# Nanobody substitutions against Nocardia RsbW

The target was the serine/threonine-protein kinase RsbW from Nocardia.

Target sequence: MNEWAAGSPVRTSSVGVRVPADLSQLTMLRALAETVALIADFALDEVTDIRVALDEIATALIAAAVPGSELDCDFGYDDGAMTVRVAAVADVEDALDEDGFGWHVLRTITRTLEARTEAFDAARRGYPVTVEFCRARGGADDG

Starting nanobody (both chains numbered sequentially): EVQLVESGGGVVQPGGSLRLSCVASRITIGNNIMAWYRQTPGNQRDWLATITSSGSIQYADSVKGRFTVSRDNAKNTVYLQMNSLRPEDTALYYCRDFTYNYWGQGTLVTVSS

All structures and binding effects were computed, not measured.

## 1. Positions 31, 56 and 58

N31T in CDR1, with S56L and Q58G in CDR2, greatly improved predicted binding. Ser56 had made no steady contact, whereas hydrophobic Leu56 packed against the target's helical Thr108 and Ile109. Gly58 gave up glutamine's hydrogen bond to Thr108, and Thr31 only grazed target Thr48. The binder's Ser54 now packed on target Asp45 and hydrogen-bonded to Asp49 and Arg135, suggesting that CDR2 had settled differently. No substitution could take sole credit, and all three entered the baseline.

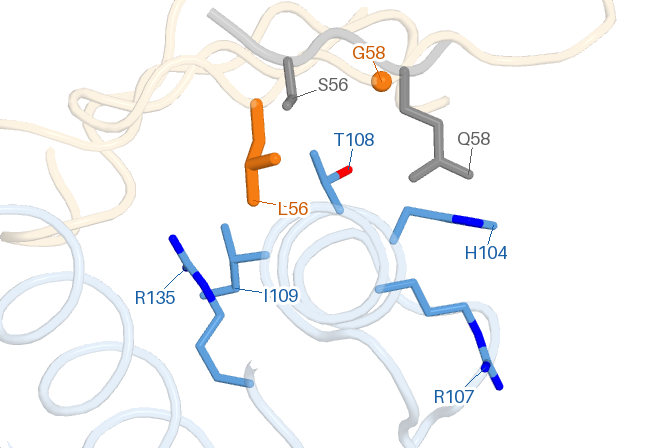
S56L and Q58G near target Thr108, Ile109 and Arg135, with old side chains gray, new ones orange and target residues blue. The close-ups each come from a single predicted structure, whose polar contacts are dashed; the text counts only contacts that most of the models share.

## 2. Positions 57, 98 and 99

Predicted affinity fell with I57T in CDR2 and F98L and T99V in CDR3. Phe98 had rested against the target's Val52, Glu56, Gly102 and Val105, but the smaller leucine kept only Val105. Val99 loosened the contact with Val52, while position 57 stayed peripheral. The binder's Tyr37 also lost its hydrogen bond to the backbone of target Phe101. The baseline stood.

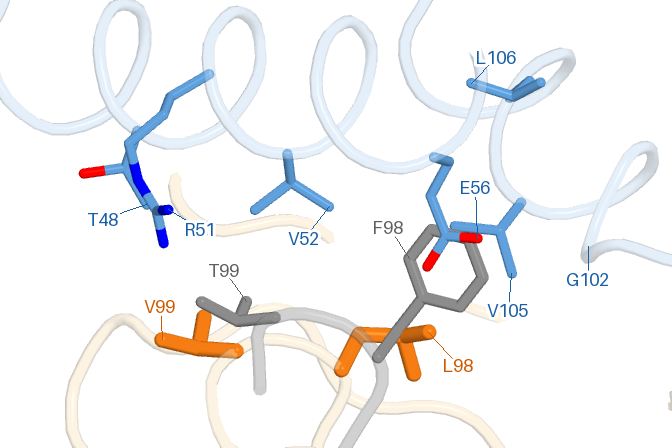
F98L and T99V near target Arg51, Val52, Glu56 and Val105.

## 3. Position 58

G58Y in CDR2 was predicted to be harmful and was dropped. Tyrosine packed on target Thr108, which glycine had hardly reached, but the binder's Ser54 lost its contacts with Asp45, Asp49 and Arg135. These had also been absent with Gln58, so a bulky residue here may keep CDR2 from seating well.

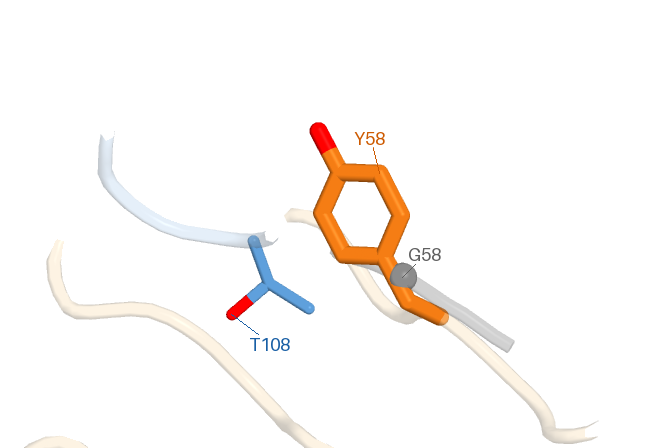
G58Y beside target Thr108.

## 4. Position 53

S53R in CDR2 reduced predicted binding. Serine had only brushed the target's Asp45 and Asp49, and arginine formed a salt bridge with Asp45. However, the neighbouring Ser54 again lost its packing and hydrogen bonds, which probably outweighed the new charge pair. Ser53 stayed.

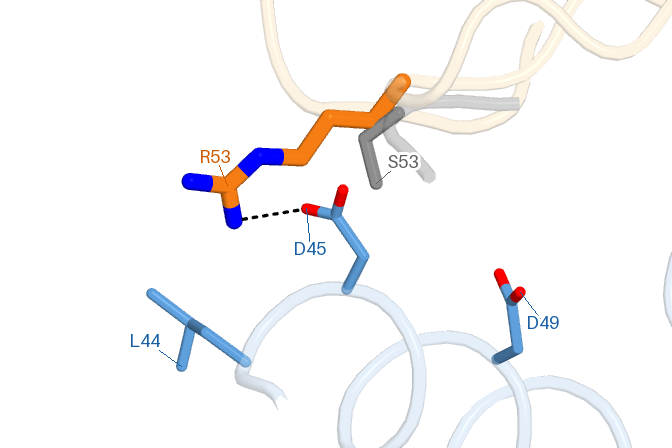
S53R near target Leu44, Asp45 and Asp49.

## 5. Position 98

With F98L alone in CDR3, predicted affinity was lower. Leucine still met the target's Val52 and Val105 but no longer reached Glu56 or Gly102. A broad aromatic ring apparently covered this surface between helices better than a branched side chain, and Phe98 was retained.

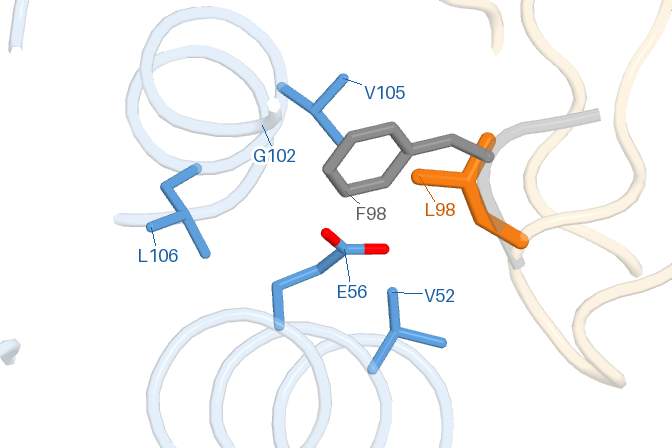
F98L among target Val52, Glu56, Gly102 and Val105.

## 6. Positions 33, 53 and 54

I33M in CDR1, with S53T and S54K in CDR2, sharply reduced predicted binding. No reliable binding arrangement emerged, so new contacts could not be read. Ile33 had packed on the target's Asp49, Val52 and Ile109, and Ser54 had bonded to Asp49 and Arg135. A long, positive lysine might fit poorly beside that arginine, but the cause was not isolated. None was kept.

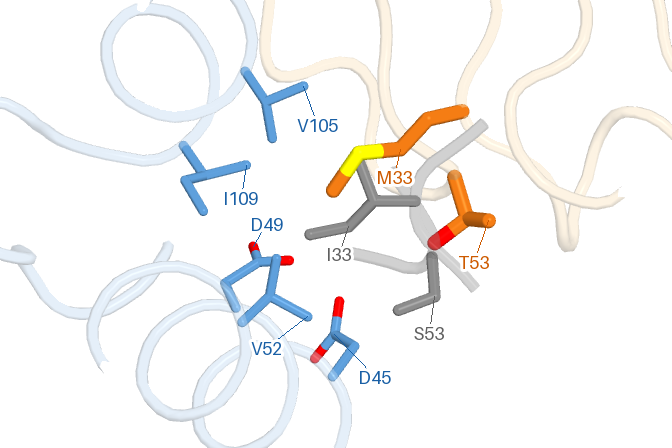
I33M and S53T near target Asp45, Asp49, Val52 and Ile109.

## 7. Positions 56, 98 and 99

L56S in CDR2, with F98L and T99V in CDR3, left predicted binding essentially unchanged. Ser56 gave up leucine's packing on target Thr108 and Ile109, and Leu98 again missed Glu56 and Gly102. The binder's Ser54 gained a backbone hydrogen bond to Asp49, while its Tyr37 lost the one to Phe101. Since F98L alone had been unfavorable, something presumably compensated, though the contacts did not establish what. The baseline remained.

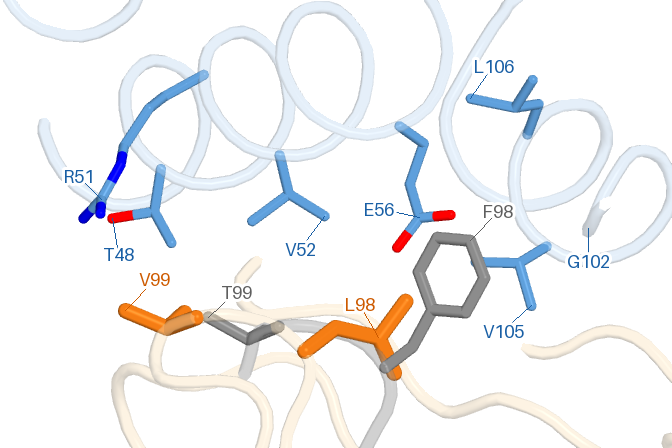
F98L and T99V beside target Thr48, Val52, Glu56 and Val105.

## 8. Positions 31, 50 and 56

Predicted affinity fell steeply with T31D in CDR1 and T50Q and L56M in CDR2. The complex could not be modelled with confidence. Thr50 and Leu56 had both packed on target Thr108, where longer, more flexible side chains may have fitted poorly. Asp31 also added negative charge near an acidic target helix. These possibilities could not be separated, and the candidate was discarded.

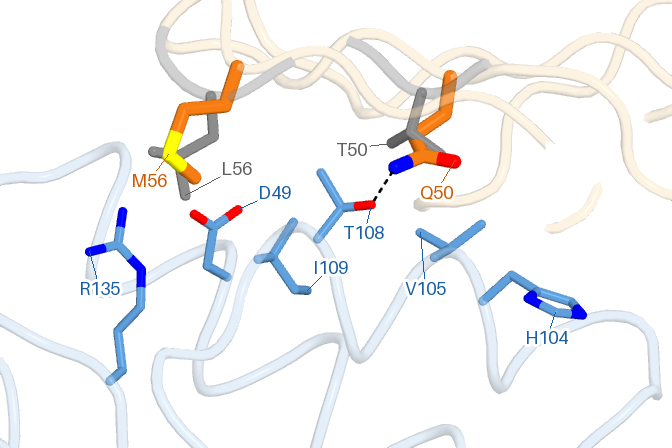
L56M and T50Q near target Val105, Thr108 and Ile109.

## 9. Positions 33, 50 and 56

I33L in CDR1, with T50A and L56I in CDR2, was predicted to be very harmful and was rejected. The binder's placement became uncertain. All three original residues had packed on target Thr108 or Ile109. Exchanging leucine and isoleucine preserves hydrophobicity but moves the branch point, and alanine removes bulk, so together they may have spoiled a close fit.

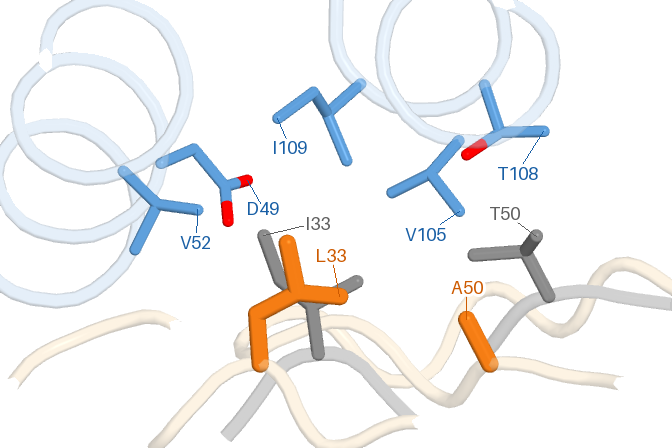
I33L and T50A near target Val52, Thr108 and Ile109.

## 10. Position 29

I29V in CDR1 improved predicted binding and joined the baseline. Neither residue touched the target steadily. Elsewhere, the binder's Thr52 gained a hydrogen bond to target Asp49, while Ser54 added a backbone bond to that aspartate and packing on Glu46. The smaller side chain may have helped the loops settle, but no direct contact explained the gain.

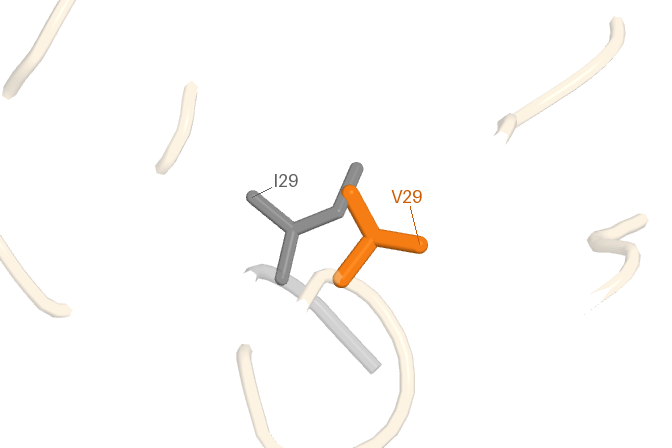
I29V, with no target residue close enough to be drawn.

## 11. Positions 53, 54 and 96

Predicted affinity was much lower with S53R and S54T in CDR2 and R96L in CDR3, and no dependable complex was obtained. The two serines had packed around target Asp45 and hydrogen-bonded to Asp49, whereas Arg96 had only skimmed Phe101. Given the earlier S53R result, crowding in CDR2 was a plausible but unproven cause. The baseline was kept.

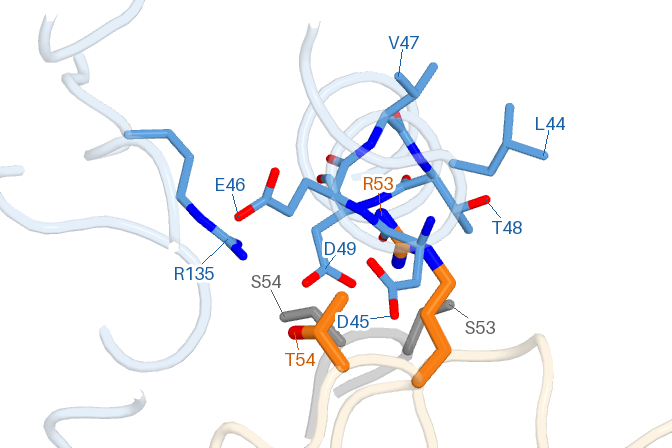
S53R and S54T, laid onto the baseline's pose, near target Asp45, Glu46, Asp49 and Arg135.

## 12. Position 99

T99V in CDR3 was predicted to be helpful and was carried forward. Threonine had packed on target Val52, while valine, similar in shape but lacking the hydroxyl, lay only lightly against Thr48, Arg51 and Val52. The binder's Ile33 shifted its packing from Ile109 to Thr48, and Phe98 lost Gly102. These contacts did not clearly account for the improvement.

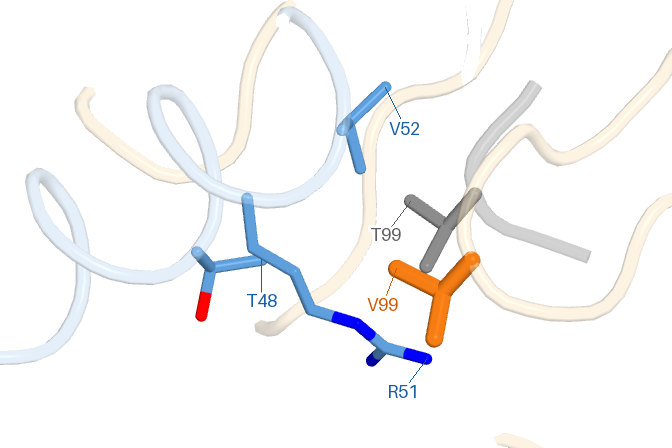
T99V beside target Thr48, Arg51 and Val52.

## 13. Positions 56, 58 and 99

L56S and G58N in CDR2, with V99T in CDR3, greatly reduced predicted binding and left the binding mode unresolved. The candidate removed the leucine that had packed on target Thr108 and Ile109, reversed the helpful T99V and added a side chain at position 58. Ser56 and Thr99 had each appeared in well-defined complexes, which cast suspicion on Asn58 or the combination. None was adopted.

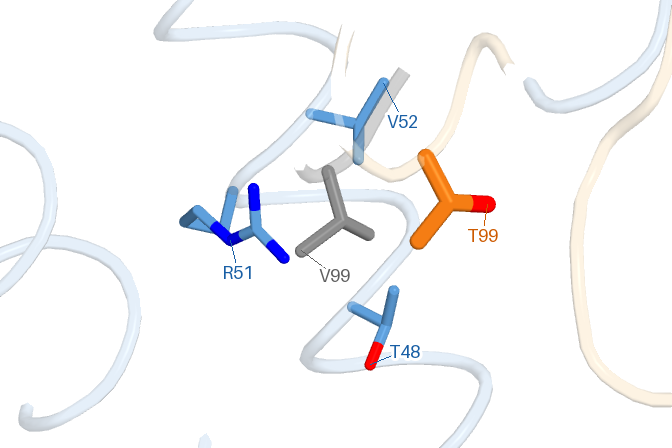
V99T near target Thr48, Arg51 and Val52.

## 14. Positions 35, 53 and 96

Predicted affinity rose with A35S in CDR1, S53A in CDR2 and R96K in CDR3, and all three entered the baseline. Ala53 preserved serine's packing on target Asp45 and Thr48 and its backbone hydrogen bond to Asp49, so those contacts needed no hydroxyl. Arg96 had by then formed a salt bridge with target Glu56, which Lys96 exchanged for packing on Phe101. Ser35 made a slight new contact with Val105. The individual contributions remained unknown.

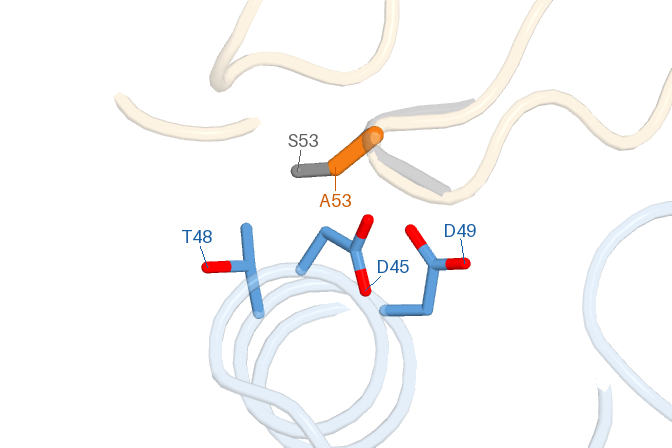
S53A beside target Asp45, Thr48 and Asp49.

## 15. Positions 50, 54 and 58

T50L, S54N and G58K, all in CDR2, were predicted to be strongly harmful, and the binder found no convincing position. Each enlarged a small residue: Thr50 and Gly58 had faced target Thr108, and Ser54 had bonded to Asp49 and Arg135. The loop may have lacked room, although no single substitution could be blamed. The baseline stood.

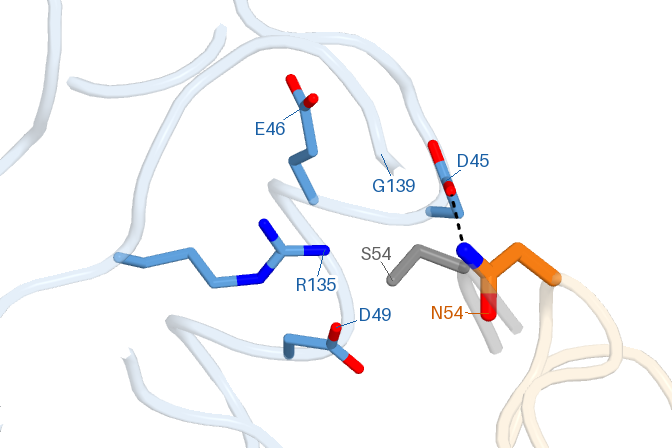
S54N near target Asp45, Glu46, Asp49 and Arg135.

## 16. Position 98

F98K in CDR3 made predicted affinity fall sharply. Lysine formed a salt bridge with target Glu56 and still touched Val105, but lost phenylalanine's packing on Val52. The binder's Ile33 also moved from Thr48 back to Ile109. A charge pair apparently could not replace a ring covering the hydrophobic valines, so Phe98 stayed.

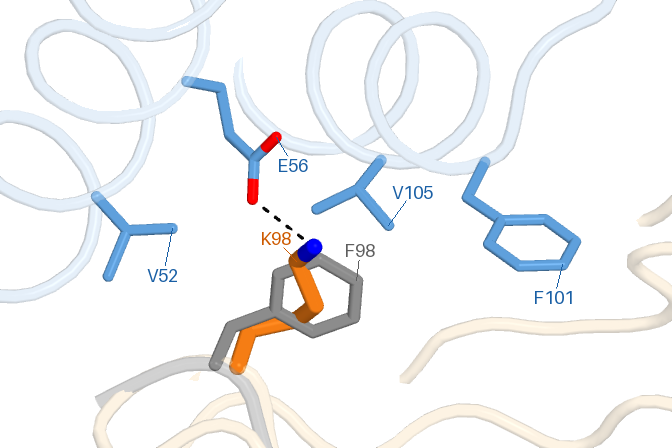
F98K among target Val52, Glu56, Phe101 and Val105.

## 17. Positions 58, 98 and 101

With G58A in CDR2 and F98L and N101L in CDR3, predicted binding was greatly reduced. Ala58 packed on target Thr108, but Leu98 lost Val52 and Glu56, keeping only Val105. The binder's Leu101 also lost asparagine's faint contacts with Asp55 and Glu56. Removing the ring probably contributed, with the other substitutions' shares uncertain. The candidate was set aside.

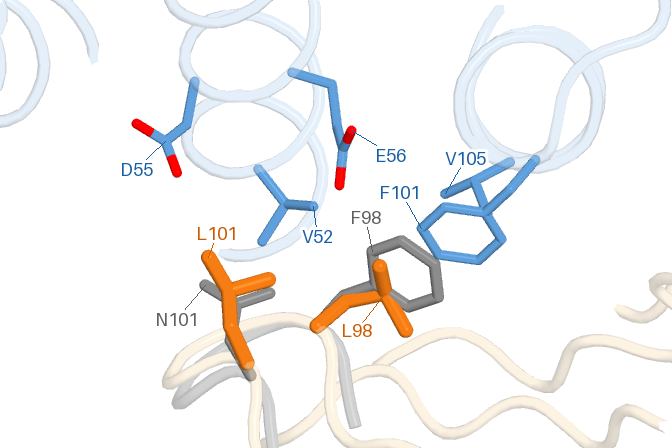
F98L and N101L near target Val52, Asp55, Glu56 and Val105.

## 18. Positions 33, 58 and 98

I33V in CDR1, G58D in CDR2 and F98I in CDR3 gave much lower predicted affinity and were not kept. The shorter Val33 held target Val52 but lost Thr48, and Ile98 reached only Val105. Asp58 packed on Thr108, yet this evidently did not offset the changes, which had thinned the hydrophobic cover around Val52.

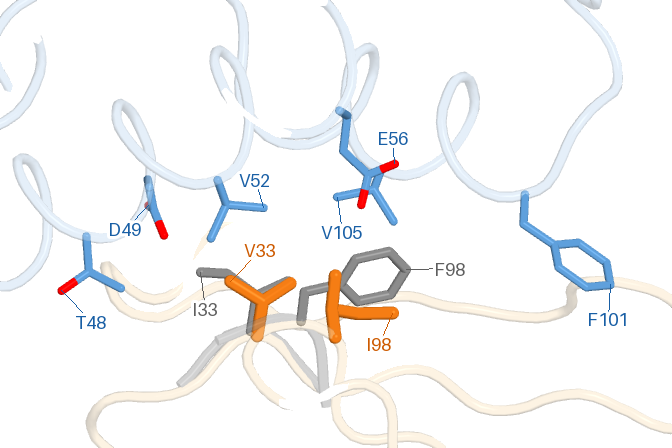
F98I and I33V near target Thr48, Val52, Glu56 and Val105.

## The resulting design and the target's preferences

Candidate 14 was the best overall, with a confidently modelled interface and far higher predicted affinity than the start. It carried I29V, N31T, A35S, S53A, S56L, Q58G, R96K and T99V.

Final sequence: EVQLVESGGGVVQPGGSLRLSCVASRITVGTNIMSWYRQTPGNQRDWLATITASGLIGYADSVKGRFTVSRDNAKNTVYLQMNSLRPEDTALYYCKDFVYNYWGQGTLVTVSS

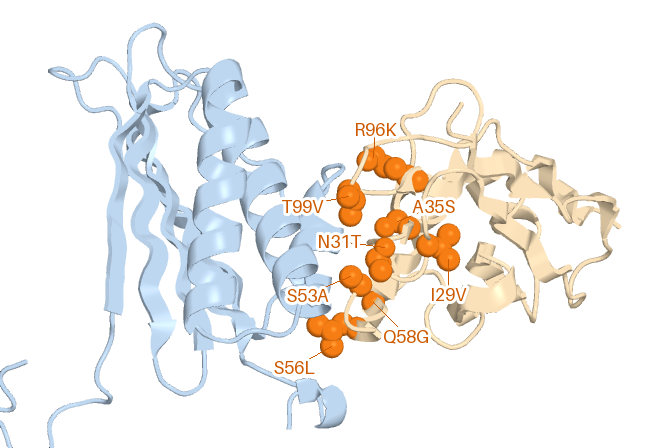
The final complex, with the target pale blue, the binder pale orange and side chains differing from the start as orange spheres.

The predictions favored a hydrophobic core, with the binder's Phe98 across target Val52, Glu56 and Val105, and Ile33 on Thr48 and Val52. Framework Tyr37 and Trp103, joined by Lys96, packed on target Phe101, and Trp47 met His104, although these framework residues were never varied. Valine was preferred to threonine at position 99 and to isoleucine at 29.

In CDR2, the predictions favored compact residues: Thr52, Ala53 and Ser54 hydrogen-bonding to target Asp49, with Ser54 also reaching Arg135. Thr50 packed on target Thr108 and Leu56 on Ile109, though neither was tested alone, and glycine appeared best at 58.

The predictions argued against replacing the ring at 98, adding bulk at 53 or 58, and gaining a salt bridge at the expense of existing packing or the Ser54 hydrogen bonds.